The target, a DUF3168 domain-containing protein from Microbacterium: MSSSVRAQVAAMLAPFVSDEWTVKPHTVKQVDTLARPTLFIEHTGIDPLEVSPFGHVQSTVVVTVLSHLTDYSKAEDALDVPVLELITDLDTDDRLEFRNARKTSVHDTYLGWAIELTVITAKETGDA

The starting binder, a nanobody (VHH): QVQLQESGGGLVQPGGSLRLSCAASGFTFSNYPMRWYRQAPGEEREFVAFIGRLGLSTNYADSVKGRFTISRDNGKNTLYLQMNSLKPEDTAVYFCVAVNLRGDRSWGQGTQVTVSS

Co-folded model of the target and the binder:
């Protein structure tokens, strides 16, 4: 069976993310108290490729990177450079395409970045 | 094939300094973030420091923050760890670690750092 797009993206990000960061391949809506910088991965869209006969689709994924620091100045200082470098690192994987990154906050508590990616994935896994 | 070779370890007094090097070959060093880990006798391997592929972002374990500095020279395919204000609890074998795009970790053989009076 295939892994979820969220799990696949988590694996693609792993080389580029500090071992001290937490990766949660699920929606950011379930954020409890954070102890470490944390990435959430959400699968937000599926679109056809230019030519569908190759069995692949284009997925839209949002990676939300949050600082665990609640002081916004410190949170910005902790994330802006690592996030920018992460975006440039994503160019090393042809399966991923950086679209945009937008500053975001969660529960008016945690500041971070929402990074939009497109990902080429298998169109259908079907019953085996 | 990935090859990582650490050097620069040794015996040093508390408060002293050492600079570790890790020579890398067998992969495109400049495309990958790098890490240092350490292992004290009888302990599990412990994260020490992380550096992004361009050297713009770094991250440190709390126990070494402010005392250790990770850096890299992509032109020489070399990773560094500058260790200042060394304490006896820093005594360990230090490893550099590369992670490929599949998530596989390659470890060097390690270099011993011993901090004792």
């Amino acid at each position: 069976m295939s892994s979820s797009v969220r799990a696949q993206v988590a694996a693609m990000l792993a080389p580029f993310v500090s071992d001290e960061w937490t990766v949660k391949p699920h929606t950011v809506k379930q954020v409890d108290t954070l102890a470490r910088p944390t990435l959430f991965i959400e699968h937000t869209g599926i679109d056809p490729l230019e030519v569908s006969p190759f069995g692949h689709v284009q997925s839209t994924v949002v990676v939300t990177v949050l600082s665990h620091l609640t002081d916004y100045s410190k949170a910005e200082d902790a994330l802006d450079v690592p996030v920018l470098e992460l975006i440039t690192d994503l160019d090393t994987d042809d399966r991923l395409e950086f679209r945009n990154a937008r500053k975001t906050s969660v529960h008016d508590t945690y500041l971070g970045w929402a990074i939009e990616l497109t990902v080429i994935t298998a169109k259908e896994t079907g019953d085996a | 094939q990935v090859q990582l070779q650490e050097s620069g370890g040794g015996l040093v007094q508390p408060g002293g300094s050492l600079r570790l090097s890790c020579a890398a070959s067998g992969f495109t060093f400049s495309n990958y973030p790098m890490r240092w880990y350490r292992q004290a006798p009888g302990e599990e391997r412990e994260f020490v420091a992380f550096i992004g592929r361009l050297g713009l972002s770094t991250n440190y374990a709390d126990s070494v923050k402010g005392r250790f500095t990770i850096s890299r020279d992509n032109g020489k395919n070399t990773l560094y760890l500058q260790m200042n204000s060394l304490k006896p609890e820093d005594t360990a074998v230090y490893f550099c670690v590369a992670v490929n795009l599949r998530g596989d970790r390659s470890w060097g053989q390690g270099t011993q750092v011993t901090v004792s009076s």

The nanobody began across two neighboring parts of the target. Its CDR2 loop met a helical face bearing E85, T88 and D89, while side chains from all three CDRs and the framework surrounded the target stretch from A14 to E20. Residues are numbered sequentially along each chain, not by an antibody scheme.

All structures and binding outcomes here were computed, and none was tested by experiment. Each mutant was built from, and compared with, the best design so far, called the template.

## Mutant 1: L56I

In CDR2, L56 lay against the target's E85 and hydrogen-bonded to it through the backbone. With isoleucine there, the nanobody was less likely to bind, by the model, and the template stood. No reliable complex emerged. Branching close to the backbone may have disturbed the loop's shape.

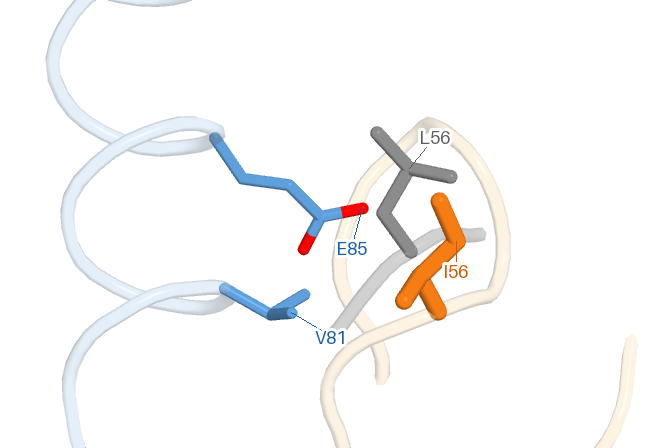
L56I near target V81 and E85, with the old side chain in gray, the new one in orange and target residues in blue. The close-ups each come from a single predicted structure, whose polar contacts are dashed; the discussion ignores those that don't recur across predictions.

## Mutant 2: R53Y

R53, also in CDR2, formed a salt bridge with the target's D89, hydrogen-bonded to T88 and E85, and touched T92. The model rated the tyrosine mutant far less likely to bind, and it was dropped. Its position on the target was uncertain; a rigid ring may fit poorly where a flexible chain had lain.

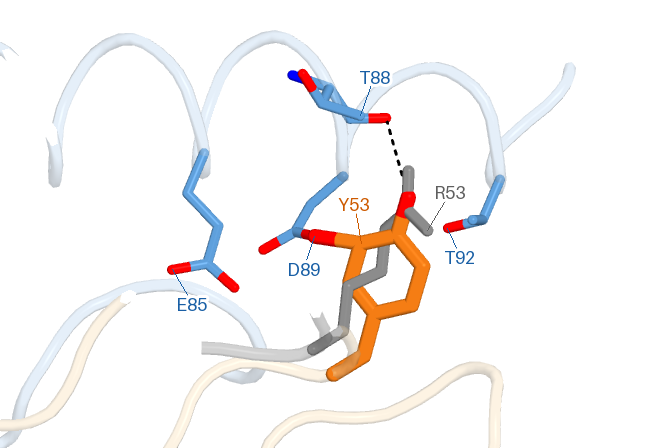
R53Y beside target E85, T88, D89 and T92.

## Mutant 3: G103N

G103 in CDR3 had no steady contact with the target. Asparagine made binding more likely, by the model, and this mutant became the template. The new side chain only grazed target A14 and P15. So light a contact explains little, though replacing glycine may also have steadied the loop.

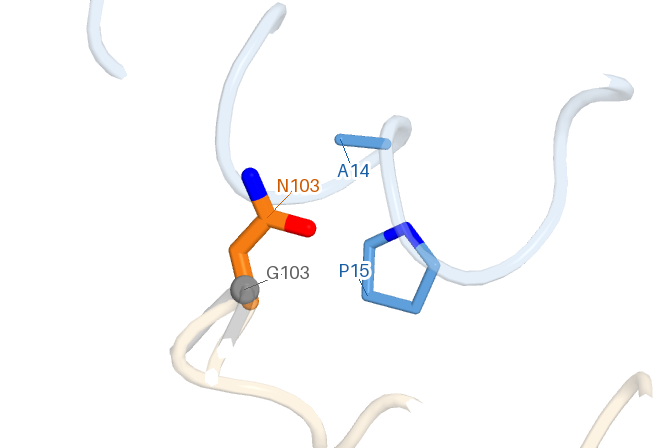
G103N near target A14 and P15.

## Mutant 4: F50V and R105H

F50 in CDR2 covered the target's F16, V17 and S18, and R105 in CDR3 paired with its D19. Replacing both left the nanobody far less likely to bind in the model, so neither replacement was kept. No dependable pose was found. Valine offers less surface and histidine is mostly uncharged, but the two effects could not be separated.

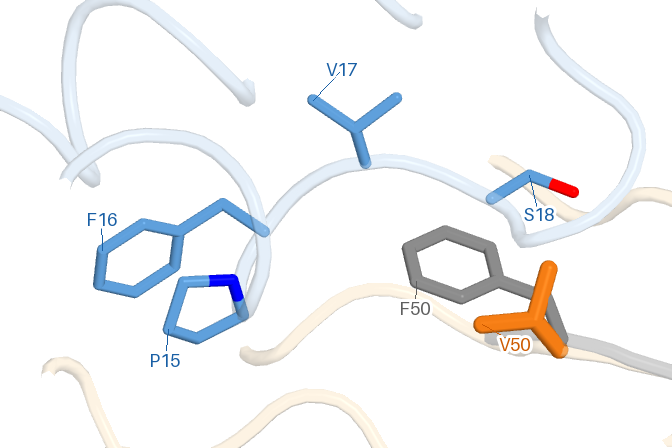
F50V beside target P15, F16, V17 and S18, with the mutant laid onto the template's pose.

## Mutant 5: L101K and R102Y

In CDR3, L101 rested against the target's F16, while R102 had no consistent partner. The double mutant was predicted to be more likely to bind, and both replacements entered the template. The K101 backbone hydrogen-bonded to target R95, which Y102 brushed. The pair may have suited the target's D93–R95 loop, with lysine near its acids and tyrosine beside its arginine, but neither can be credited alone.

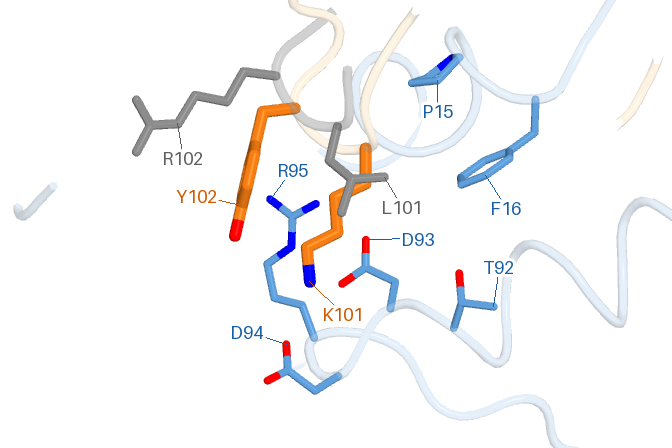
L101K and R102Y with target F16, T92, D93, D94 and R95.

## Mutant 6: K101F

This replacement altered only K101, whose backbone bonded to the target's R95. Binding became far less likely, by the model, and lysine stayed. F101 lay against target F16 and T92 without the bond to R95, and binder N103 lost contact with target P15. As leucine had done, phenylalanine favored F16, perhaps drawing CDR3 away from the charged loop.

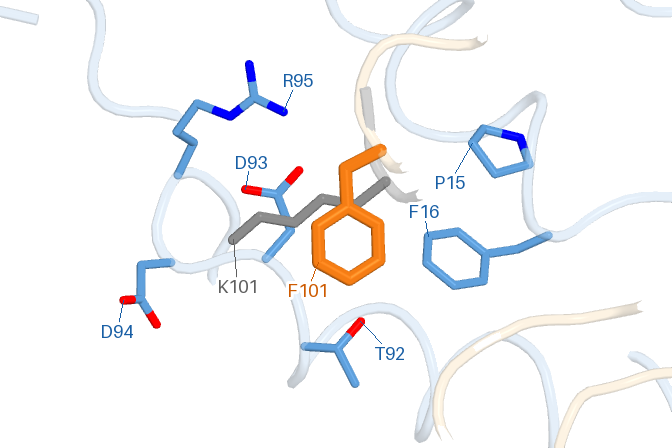
K101F among target P15, F16, T92, D93, D94 and R95.

## Mutant 7: P33N and K101T

P33 in CDR1 touched the target's F16, and K101 again supplied the backbone bond to R95. By the model, this mutant was much less likely to bind, and the template was retained. It could not be placed with confidence. Loss of the proline ring, of lysine's reach and charge, or of both could have been responsible.

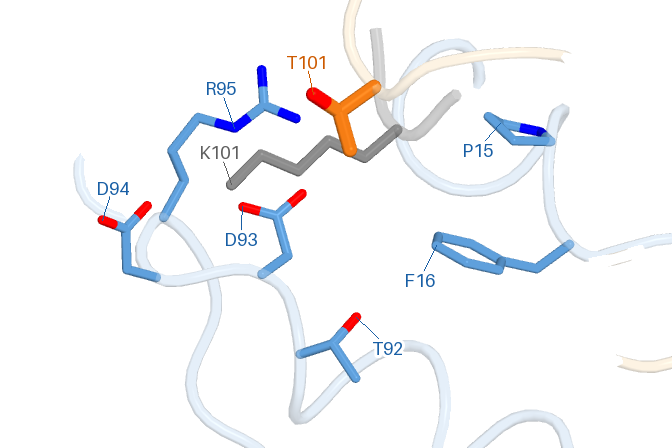
K101T near target F16, T92, D93, D94 and R95, with the mutant laid onto the template's pose.

## Mutant 8: R53L

The binder's R53 still held its salt bridge to target D89 and its hydrogen bonds to T88 and E85. Leucine gave a nanobody more likely to bind, by the model, and was carried forward. L53 nestled against target F16, D89 and T92, and its backbone bonded to D89 as well as E85. The salt bridge was thus dispensable: a compact nonpolar side chain may have let the loop sit closer. Elsewhere, binder K101 came near the like charge of target R95.

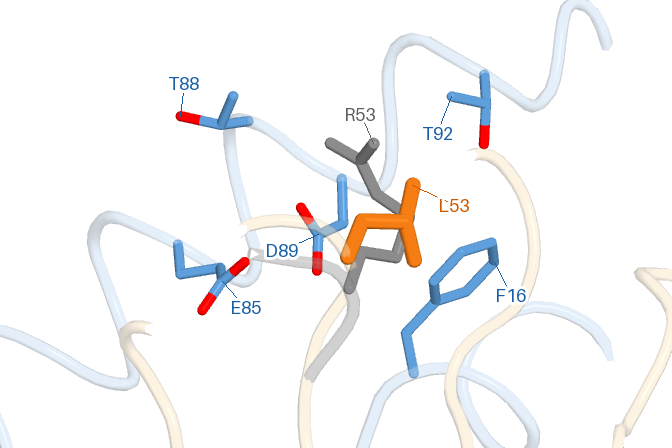
R53L with target F16, E85, T88, D89 and T92.

## Mutant 9: S57Y

The small S57 in CDR2 touched target P82 and E85, bonding to the latter through its backbone. With tyrosine, the model judged binding more likely, and the template was updated. Y57 kept those contacts, reached target V17, S18 and W21, and hydrogen-bonded to the S18 backbone. Its ring probably filled space that serine had left empty, linking the two parts of the site. The close approach of binder K101's charge to target R95 also disappeared.

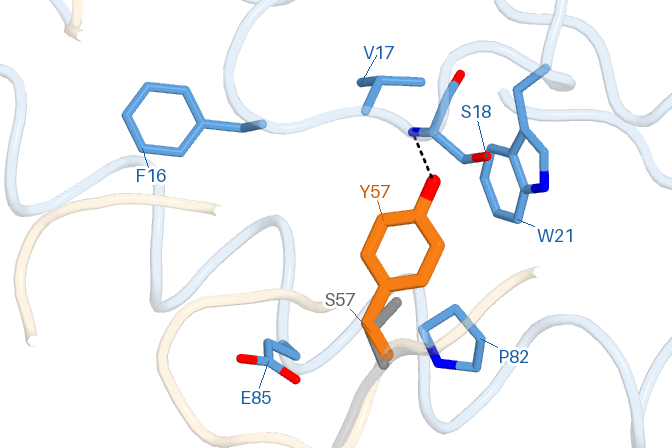
S57Y among target V17, S18, W21, P82 and E85.

## Mutant 10: P33G

The ring of binder P33 sat against the target's P15 and F16. The glycine mutant was less likely to bind, by the model, and was set aside. G33 made a backbone hydrogen bond to target P15, but the ring contacts were gone, and binder L53 and Y57 lost their bonds to target D89 and S18, respectively. Proline's nonpolar surface and rigidity apparently outweighed the new bond.

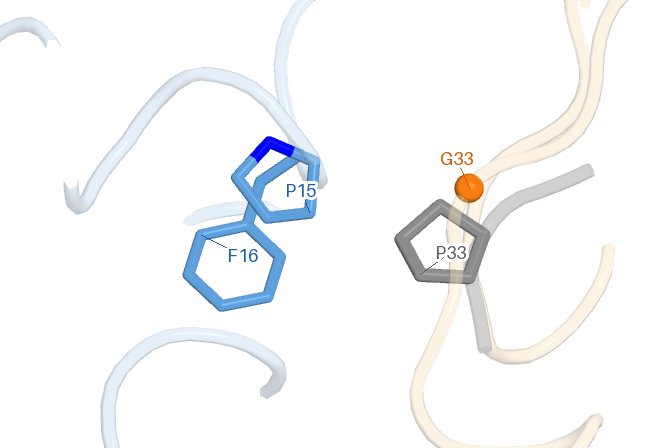
P33G beside target P15 and F16.

## Mutant 11: L56F

By this stage, binder L56 engaged target E85 only through its backbone. Phenylalanine left the nanobody about as likely to bind, by the model, so leucine remained. F56 preserved the same bond. Taken with L56I, this suggested that the position tolerated bulk better than branching next to the backbone.

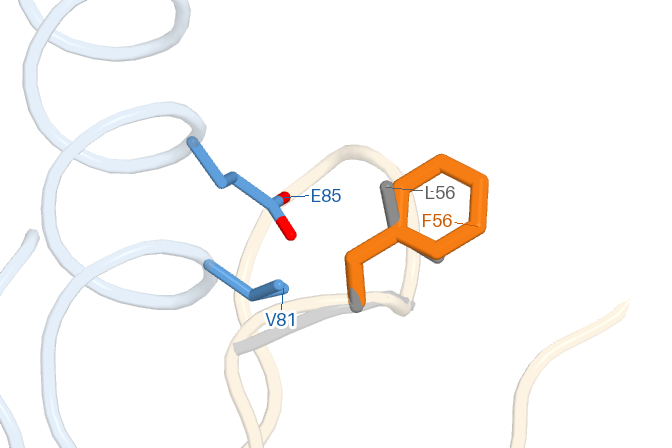
L56F near target V81 and E85.

## Mutant 12: R35E

R35 in CDR1 hydrogen-bonded to the target backbone at A14, P15 and V17 and formed a salt bridge with D19. Reversing its charge made predicted binding far less likely, and arginine was kept. The model found no convincing arrangement. Glutamate cannot donate hydrogen bonds to backbone carbonyls and would be expected to repel D19.

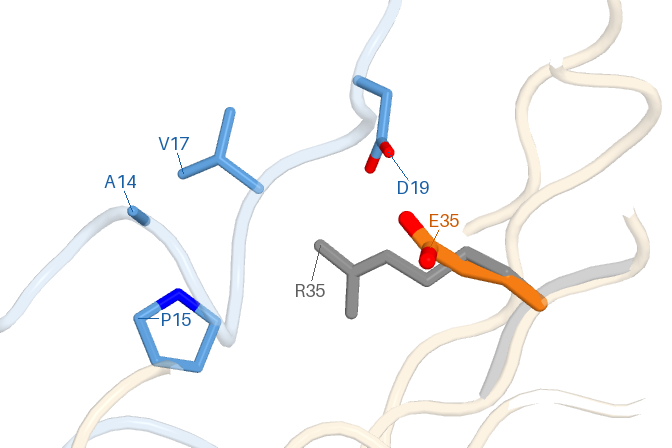
R35E with target A14, P15, V17 and D19, the mutant laid onto the template's pose.

## Mutant 13: L53Y

Binder L53 lay against target D89, with its backbone bonded to E85 and D89. The tyrosine mutant proved far less likely to bind in the model and was discarded. Y53 contacted target E85, T88 and D89 and hydrogen-bonded to T88, but its backbone bonds were lost, as was the bond from binder G55 to E85. In keeping with R53Y, the ring seemed to displace CDR2 from the helix.

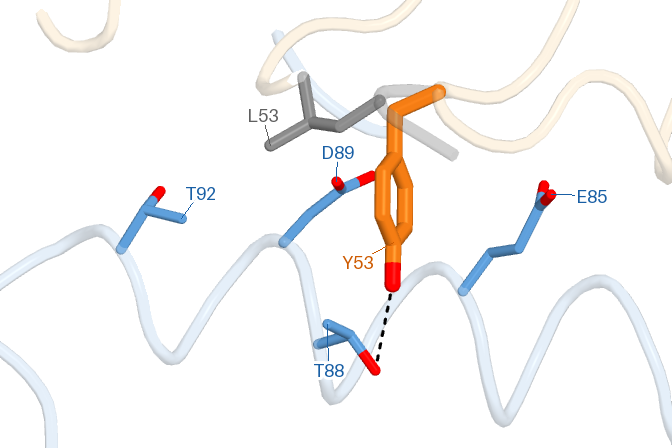
L53Y beside target E85, T88, D89 and T92.

## Mutant 14: F50Y

This replacement added a hydroxyl to binder F50, which covered target F16, V17 and S18. The model found the mutant much less likely to bind, leaving the template unchanged. Y50 kept those contacts and hydrogen-bonded to the F16 backbone. However, binder G55 lost its bond to target E85, and Y57 lost its V17 contact and S18 bond. Making room for the hydroxyl probably shifted the neighboring loop.

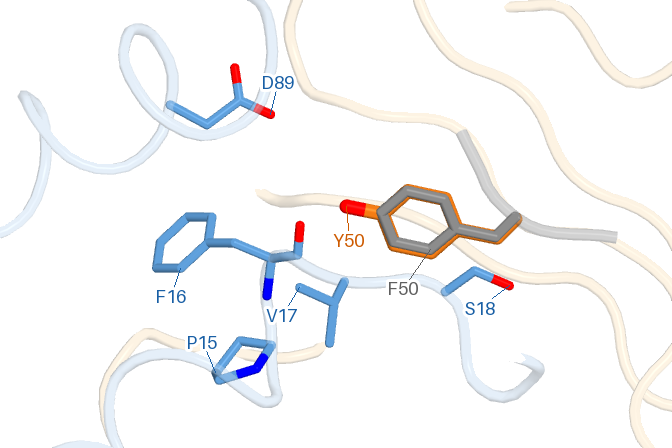
F50Y with target P15, F16, V17, S18 and D89.

## Mutant 15: G52R

G52 in CDR2 made only glancing contact with the target's E85 and D89. Arginine made the nanobody far less likely to bind, by the model, and glycine was retained. No trustworthy complex resulted. Although the nearby acids offered complementary charge, there was probably no room for a long side chain.

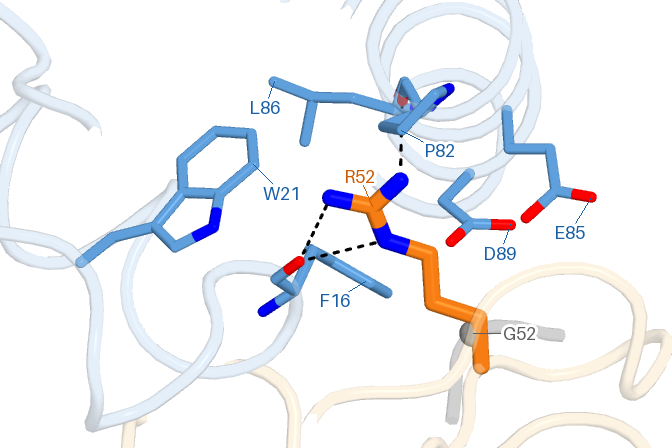
G52R among target F16, W21, P82, E85, L86 and D89.

## Mutant 16: Y57F and N100Q

Binder Y57 spanned target V17, S18, W21, P82 and E85 and bonded to the S18 backbone, while N100 in CDR3 just reached target P15. Together, the replacements made binding far less likely in the model, and both were rejected. The pose was left unresolved. Loss of the tyrosine hydroxyl was a plausible cause, but the longer glutamine could also have contributed.

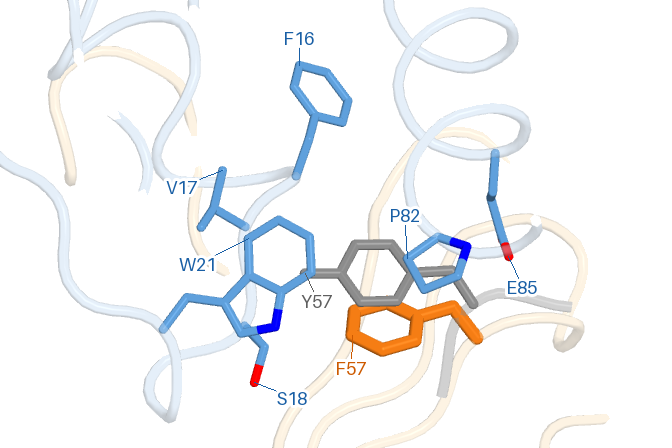
Y57F with target V17, S18, W21, P82 and E85.

## Mutant 17: Y102W

Y102 in CDR3 rested against the target's R95. By the model, the tryptophan mutant was about equally likely to bind, and tyrosine stayed. W102 touched R95 only lightly, so the larger ring appeared to add nothing useful.

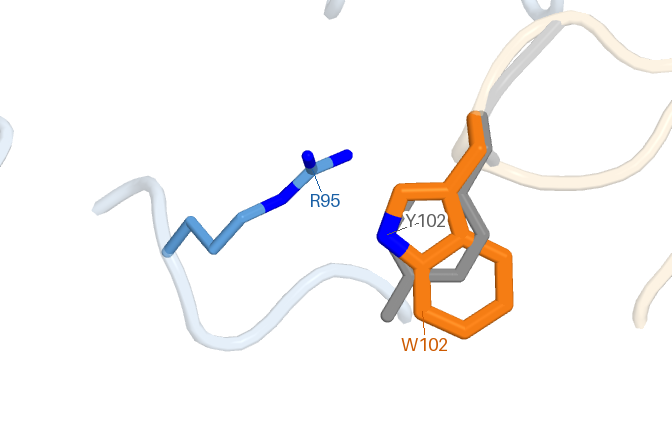
Y102W beside target R95.

## The resulting design

The best design was mutant 9, carrying R53L, S57Y, L101K, R102Y and G103N: QVQLQESGGGLVQPGGSLRLSCAASGFTFSNYPMRWYRQAPGEEREFVAFIGLLGLYTNYADSVKGRFTISRDNGKNTLYLQMNSLKPEDTAVYFCVAVNKYNDRSWGQGTQVTVSS

By the model, it was far more likely to bind than the starting nanobody, and its interface was predicted with confidence.

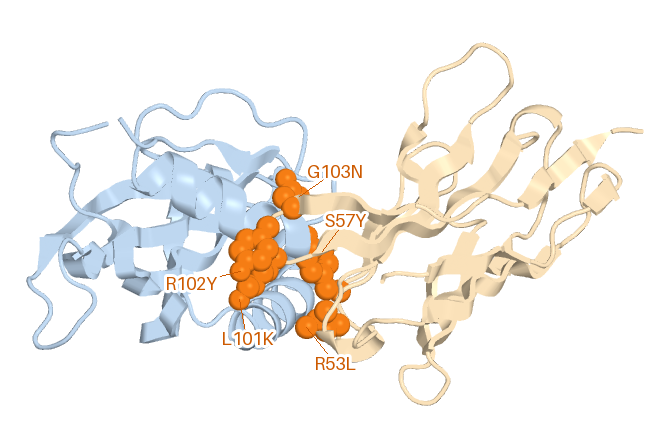
The final complex, with the target in pale blue, the binder in pale orange and the side chains that differ from the start as orange spheres.

## What the target wanted

At the target's helical face, the predictions favored a CDR2 loop whose backbone, from position 53 to 57, could hydrogen-bond to E85. Glycine at 52, leucine at 53, and leucine or phenylalanine at 56 suited this arrangement. Tyrosine at 57 bridged from the helix to target V17, S18 and W21.

Along target A14–E20, the favored design presented nonpolar rings at P33 and F50, with N103 against target P15. R35 bonded to the target backbone and joined R105 and Y37 around target D19. At the target's D93–R95 loop, it offered K101, which in the final complex formed a salt bridge with D94, and an aromatic ring at 102 beside R95.

The predictions argued against glycine at binder position 33, an acid at 35, tyrosine at 50 or 53, arginine at 52, isoleucine at 56 and phenylalanine at 101. Above all, they disfavored new contacts that came at the expense of CDR2's backbone hydrogen bonds to the helix.